# Fitting a minibinder to a bacterial nucleotidyltransferase domain

A lone tryptophan sits on a helix of the target, a bacterial polymerase beta nucleotidyltransferase domain-containing protein. Two isoleucines and a phenylalanine join it in a hydrophobic patch, and charged residues and an aromatic loop complete the site. The binder is a helical miniprotein of 81 residues. All structures and binding effects here come from computation, not experiment.

Target sequence: MGLKTFDISLWEKAIEDEYKKREKERLEILQKSVKTLKTYFKGKGVRRVFLAGSILEEGRFYPFSDIDVVVDGPIEGYFKTLSELEELLERSVDLIELEKCKFKDCIEKKGLKII

Starting binder: SQEKVLRIADAIEEGLHQLLALGAAPASEVESRIREARDIANSPKAEPLDLIILAHEIFREKNREVYVSLFQTIDEILQSN

Predicted structure:
């Protein structure tokens, strides 16, 4: 059977298992992000904090995806904040200042508001 | 490898054009999914598995023959030297 037979069932099983694993990881990272960001920005004078992007979308959060963090309010030391968030979340972060974002309406409508 | 990632993305694009020709997917979905496959393929850290999962998501409920043919092509790409 070997060389001329293609068993799609083996592919389907492996892919479904990996899809479930990635979704479990996405949800775990999402939960960690919500808790970490709420604690981190508490008392720092920001008005609102959102998670955005692929972390909120089933099937769209890849191993190489950044965590998109959107902040409405003053960020004291952008690169220091970015570095600290990446250390706490143990993953690349895309730190976005809402006032400089071209897609403010999208974030306010579709983002996950944490603060 | 990067070469295999790009070849798999090419196969996905061809499969999406097949779905369009069969009327199994609307043009707007096909265009969006081609862009998605290309965005993944252009990521320097992407691996074949990332596109394989995407292909499964897109094709598994659209047309069985296109789905099976696509994964035969992907399998051949992964086995190639």
């Amino acid at each position: 059977m070997g060389l001329k037979t293609f068993d799609i069932s083996l592919w389907e099983k492996a892919i479904e298992d990996e899809y479930k694993k990635r979704e479990k990881e996405r949800l775990e990272i999402l939960q960690k992000s919500v808790k970490t960001l709420k604690t981190y920005f508490k008392g720092k004078g920001v008005r609102r904090v959102f998670l955005a992007g692929s972390i909120l979308e089933e099937g769209r959060f890849y191993p190489f995806s950044d965590i998109d963090v959107v902040v409405d309010g003053p960020i004291e030391g952008y690169f220091k904040t970015l570095s600290e968030l990446e250390e706490l979340l143990e993953r690349s972060v895309d730190l976005i200042e809402l006032e400089k974002c071209k897609f403010k309406d999208c974030i306010e409508k579709k983002g996950l508001k944490i603060i | 490898s990067q070469e295999k990632v790009l070849r798999i993305a090419d196969a996905i694009e061809e499969g999406l054009h097949q779905l369009l020709a069969l009327g199994a997917a609307p043009a707007s979905e096909v265009e969006s999914r081609i862009r998605e496959a290309r965005d993944i393929a252009n990521s320097p850290k992407a691996e074949p598995l990332d596109l394989i999962i995407l292909a499964h998501e897109i094709f598994r409920e659209k047309n069985r023959e296109v789905y099976v043919s696509l994964f035969q092509t992907i399998d051949e790409i992964l086995q190639s030297n």

Each mutant is built on and compared with the baseline, the best design so far.

## 1. Q72E

Is the Q72E mutant better, worse or tied? The prediction is a tie, so the starting design remains the baseline. On binder helix 4, glutamine and glutamate both lie against the target's Phe6. Their similar shapes probably matter more here than the charge.

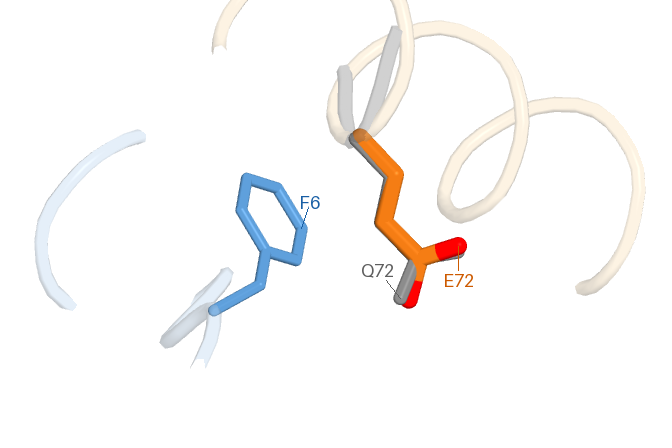
Q72E beside the target's Phe6, with the old side chain gray, the new one orange and the target blue. Only one of the repeated predictions is pictured each time, with dashes for its possible hydrogen bonds; the discussion ignores those that don't recur across predictions.

## 2. L49M

Does L49M make binding tighter, looser or the same? Tighter, as modelled, and Met49 enters the baseline. This helix 3 position touches the target's Glu18 before and after. Elsewhere, binder Tyr67 gains a hydrogen bond to target Glu12, and binder Asp75 trades packing against target Trp11 for a hydrogen bond. Flexible methionine may let the helices settle differently.

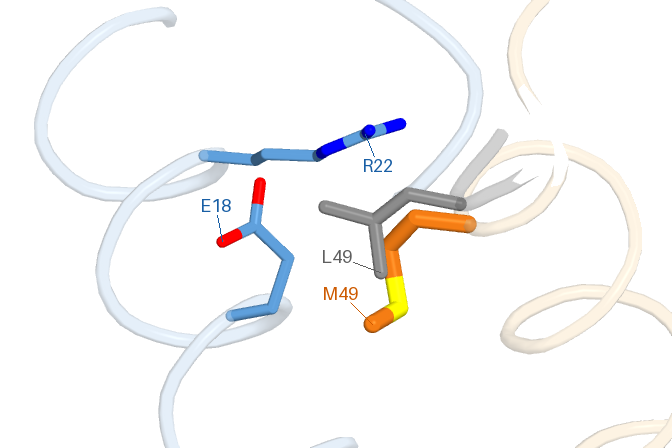
L49M with the target's Glu18 and Arg22.

## 3. D50Q

Does D50Q reduce the binder's hold? Yes, the predicted hold is far weaker, and Asp50 stays. This helix 3 aspartate forms a salt bridge with the target's Arg22 and touches its Phe64. Glutamine meets target Pro63 and Phe64 but loses the bridge, while binder Lys45 leaves Phe64. The missing negative charge is the likeliest cause.

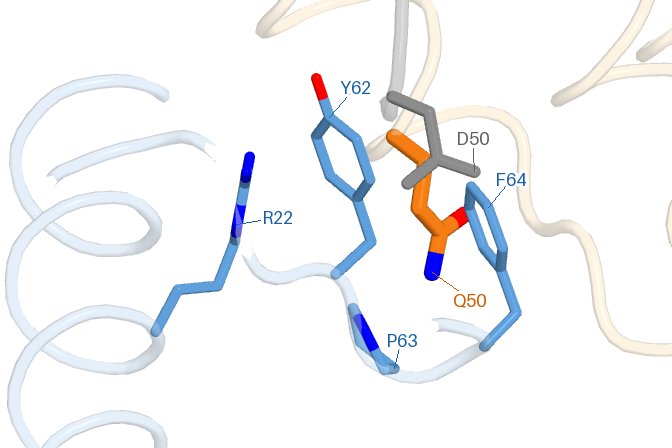
D50Q with the target's Arg22, Tyr62, Pro63 and Phe64.

## 4. I53Y and Q72W

How would you tag I53Y with Q72W: better, worse or tied? It is predicted to be worse, and neither change is kept. On binder helix 3, Ile53 contacts the target's Glu18 and Arg22, whereas tyrosine contacts Ile15, Glu18 and Tyr19. Binder Trp72 retains target Phe6 and adds Met1 and Lys4, with a backbone hydrogen bond to the latter.

Meanwhile, binder Ser43 leaves target Phe64, and binder Tyr67 loses its hydrogen bond. Bulky rings may gain local contacts at the expense of the wider fit, though neither change can be blamed alone.

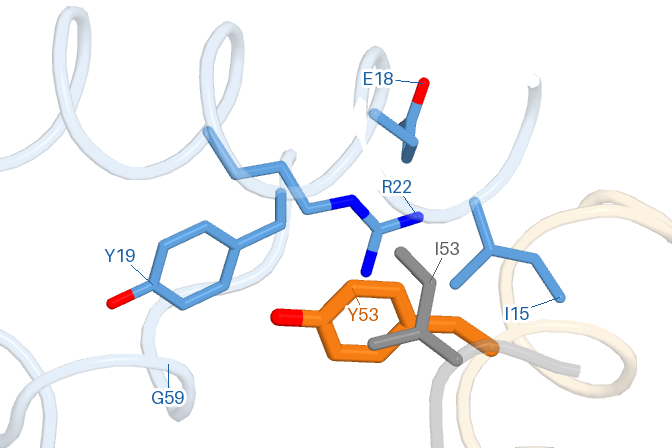
I53Y with the target's Ile15, Glu18, Tyr19 and Arg22.

## 5. Q79A

What is your verdict on Q79A: tighter, looser or the same? Predicted binding is about the same, and the baseline stands. Gln79, on binder helix 4, rests against the target's Lys4, while alanine makes no lasting contact. That interaction appears dispensable.

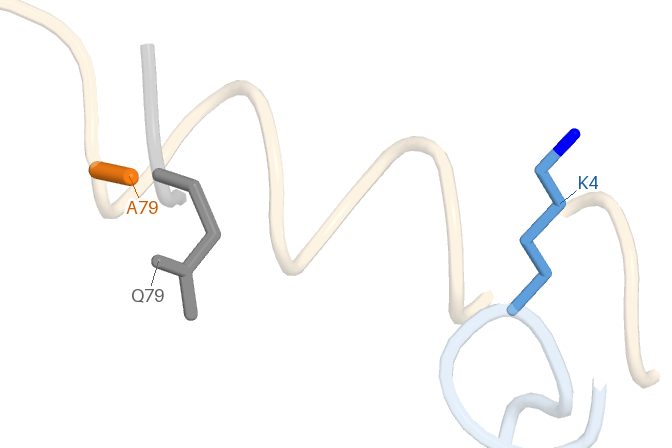
Q79A with the target's Lys4.

## 6. I53F and Q72E

Do I53F and Q72E together weaken the hold? Yes, in the model, so both are dropped. Binder Phe53 keeps target Glu18 and Arg22 and adds Ile15 and Tyr19, while binder Glu72 stays on target Phe6. However, binder Glu36 loses its salt bridge to target Arg60, and binder Tyr67 again loses its hydrogen bond. Since Q72E alone ties on the earlier baseline, suspicion falls on the rigid ring at 53.

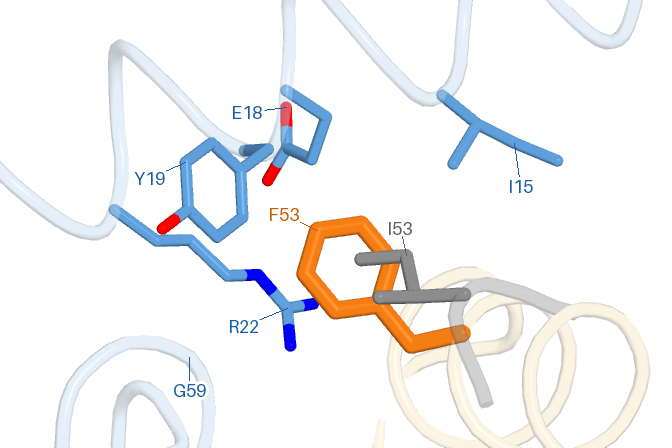
I53F with the target's Ile15, Glu18, Tyr19 and Arg22.

## 7. R64L

Does R64L come out better, worse or level? The computed result is about level, and Arg64 remains. On binder helix 4, it forms a salt bridge with the target's Glu12, whereas leucine finds no stable partner. Salt bridges exposed to water often contribute little, which may apply here.

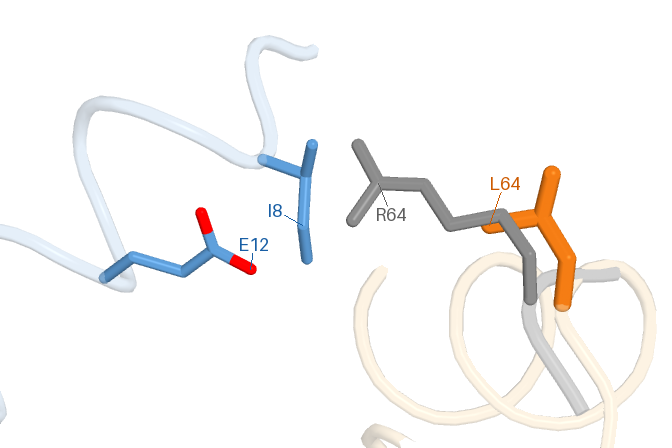
R64L with the target's Ile8 and Glu12.

## 8. M49V

Is binding tighter, looser or unchanged with M49V? It is predicted to be looser, so methionine stays. Valine still touches the target's Glu18, but the hydrogen bond from binder Tyr67 to target Glu12 disappears, even as binder Asp75 gains packing against target Trp11. Short, branched valine is less at home in a helix and may seat helix 3 less well.

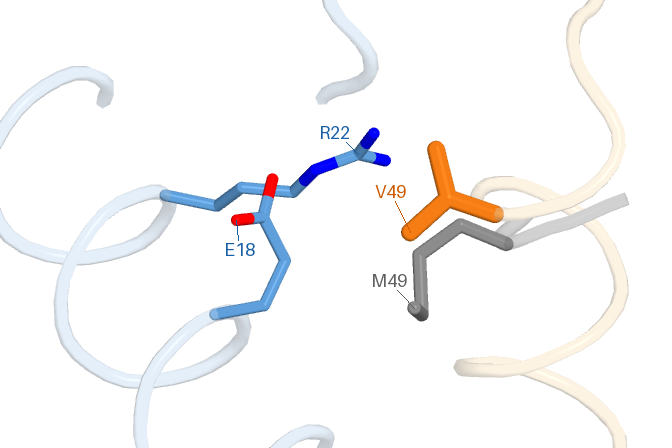
M49V with the target's Glu18 and Arg22.

## 9. M49R and R64E

Does pairing M49R with R64E reduce the grip? Yes, the modelled grip weakens, and the baseline is unchanged. Binder Arg49 adds a salt bridge to its contact with target Glu18, but brings positive charge near target Arg22. Binder Glu64 gives up the bridge to target Glu12, and binder Asp75 loses its hydrogen bond to target Trp11. Repulsion at either changed position could contribute.

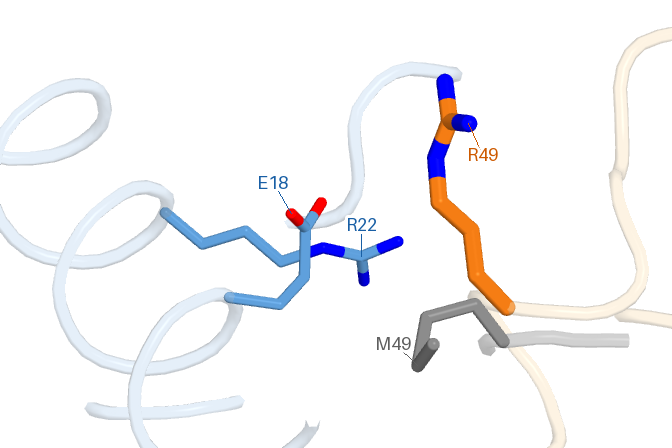
M49R with the target's Glu18 and Arg22.

## 10. M49K and L78W

Better, worse or tied: which describes M49K with L78W? Worse, by prediction, and neither is carried forward. Binder Lys49 replaces packing against target Glu18 with a salt bridge. On binder helix 4, Trp78 meets target Trp11 just as leucine does. Binder Ile74 and Asp75 also gain packing there, but binder Lys45 leaves target Phe64. The two changes cannot be separated, although a positive charge at 49 again appears in a poorer mutant.

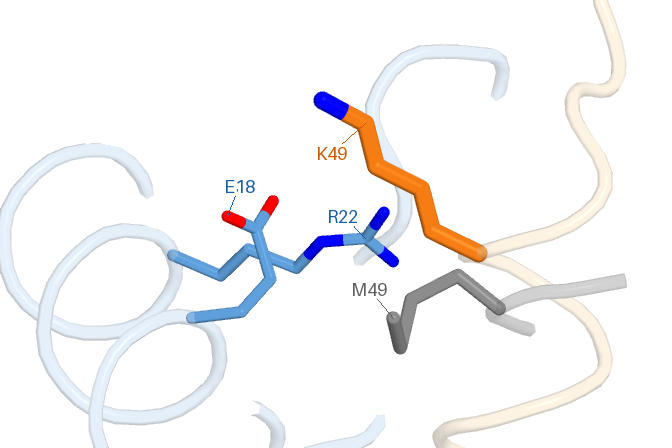
M49K with the target's Glu18 and Arg22.

## 11. Q79R

Would you call Q79R tighter, looser or the same? Computed binding is much the same, so Gln79 stays. Arginine exchanges the contact with target Lys4 for a glancing one with target Thr5. As with alanine, this end of the binder seems to matter little.

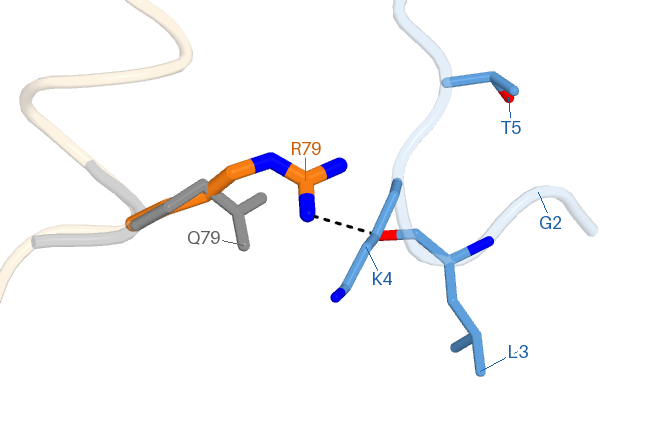
Q79R with the target's Gly2, Leu3, Lys4 and Thr5.

## 12. F71W and I74W

Do F71W and I74W, both on binder helix 4, lessen the hold? Yes, the predicted hold drops, and both are discarded. Binder Phe71 nestles among the target's Phe6, Ile8, Trp11 and Ile15, but tryptophan reaches only Ile8 and Trp11. Binder Ile74 grazes Trp11, and its replacement has no consistent contact.

Binder Tyr67 also leaves target Ile8, and binder Asp75 loses its links to target Phe6 and Trp11. The added bulk plausibly disturbs how the helix lies across the hydrophobic patch.

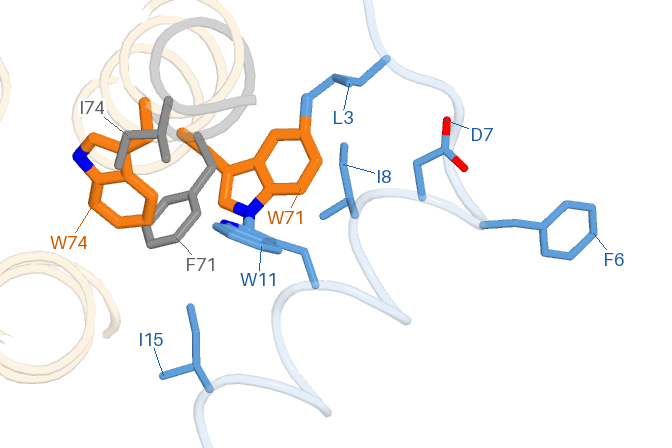
F71W and I74W with the target's Phe6, Ile8, Trp11 and Ile15.

## 13. Q72F

Is Q72F better, worse or a tie? A tie in the calculation, so glutamine remains. Both side chains lean on the target's Phe6, and pairing two aromatic rings brings no evident gain. Binder Lys45 loses contact with target Phe64.

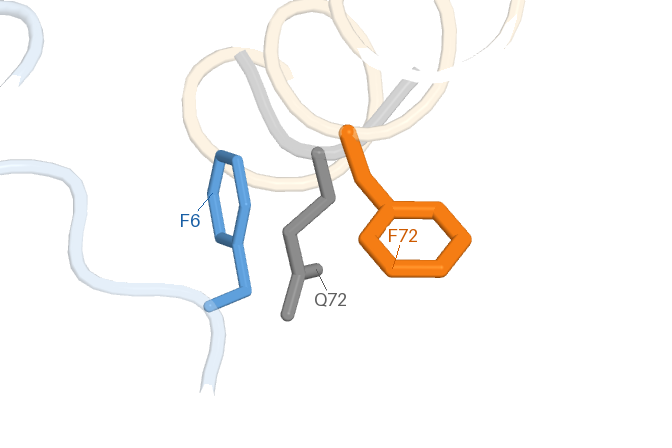
Q72F with the target's Phe6.

## 14. E57Q

Does E57Q tighten binding, loosen it or leave it alone? Predicted binding stays about the same, and Glu57 is retained. On binder helix 3, glutamine gives up a salt bridge with target Arg60 and only brushes target Tyr19. Binder Arg33 also no longer sits close to Arg60, so reduced repulsion may offset the lost attraction.

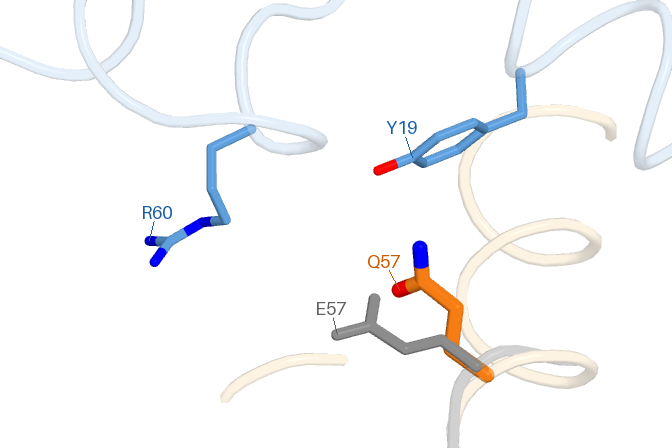
E57Q with the target's Tyr19 and Arg60.

## 15. I40L and I53M

Does combining I40L with I53M reduce the hold? No, the predicted hold becomes firmer, and both join the baseline. On binder helix 2, Leu40 preserves the contact with target Tyr62. Binder Met53 keeps target Glu18 and Arg22 and adds Tyr19. The rings tried at 53 also reach Tyr19, but a flexible chain may get there without disturbing other contacts. Still, the credit belongs to the pair.

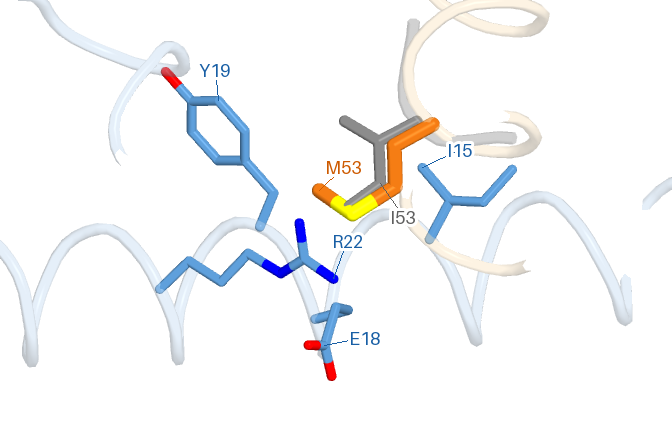
I53M with the target's Ile15, Glu18, Tyr19 and Arg22.

## 16. S43H

Which tag fits S43H: better, worse or tied? Better, as computed, and His43 enters the baseline. This binder loop position touches the target's Phe64 with either side chain, but histidine may offer the ring a broader surface. Binder Asp50 also gains a contact with target Tyr62.

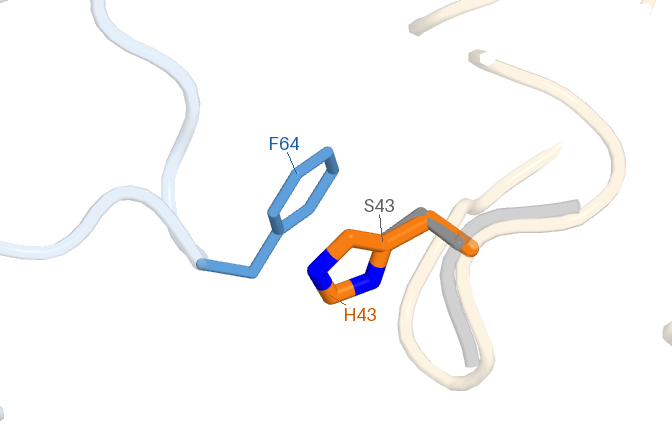
S43H with the target's Phe64.

## 17. Q72Y

What is the verdict on Q72Y: tighter, looser or the same? Modelled binding is about the same, and Gln72 stays. Tyrosine sits against the target's Phe6 as glutamine does, again suggesting a tolerant position.

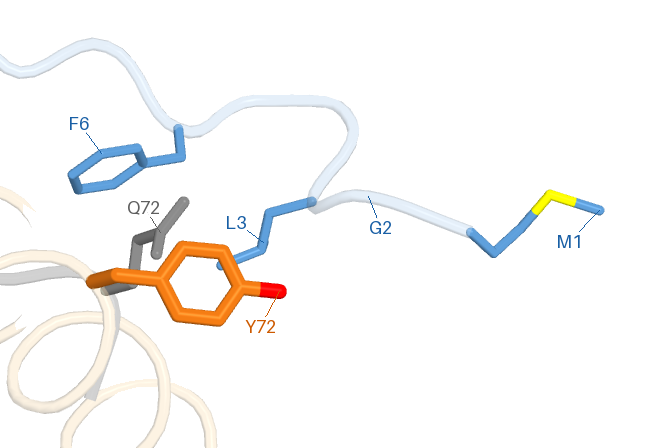
Q72Y with the target's Met1, Gly2, Leu3 and Phe6.

## What this target wants

The best design carries I40L, S43H, L49M and I53M. It is predicted to be far better than the start, and its interface is modelled with confidence.

Final binder: SQEKVLRIADAIEEGLHQLLALGAAPASEVESRIREARDLANHPKAEPMDLIMLAHEIFREKNREVYVSLFQTIDEILQSN

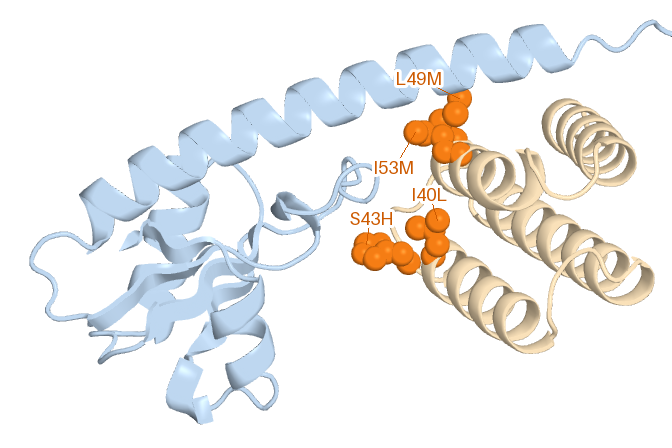
The final complex, with the target pale blue, the binder pale orange and the side chains from I40L, S43H, L49M and I53M as orange spheres.

At the target's patch of Phe6, Ile8, Trp11 and Ile15, the predictions favor keeping the binder's Phe71, surrounded by Ile52, Tyr67, Val68 and Leu78. Hydrogen bonds from binder Tyr67 to target Glu12 and from binder Asp75 to target Trp11 accompany this packing.

Around the target's Glu18, Tyr19 and Arg22, they favor flexible, uncharged methionine at binder positions 49 and 53, the latter tested only alongside Leu40. They especially favor a negative Asp50 opposite Arg22. Against the target's Tyr62 and Phe64, the preferred design places leucine at 40 and a histidine ring at 43.

Binder positions 57, 64, 72 and 79 tolerate the single changes tried. The predictions argue against glutamine at 50 and valine at 49. On the less direct evidence of paired changes, they also discourage positive charge at 49, aromatic rings at 53 and crowding helix 4 with tryptophans.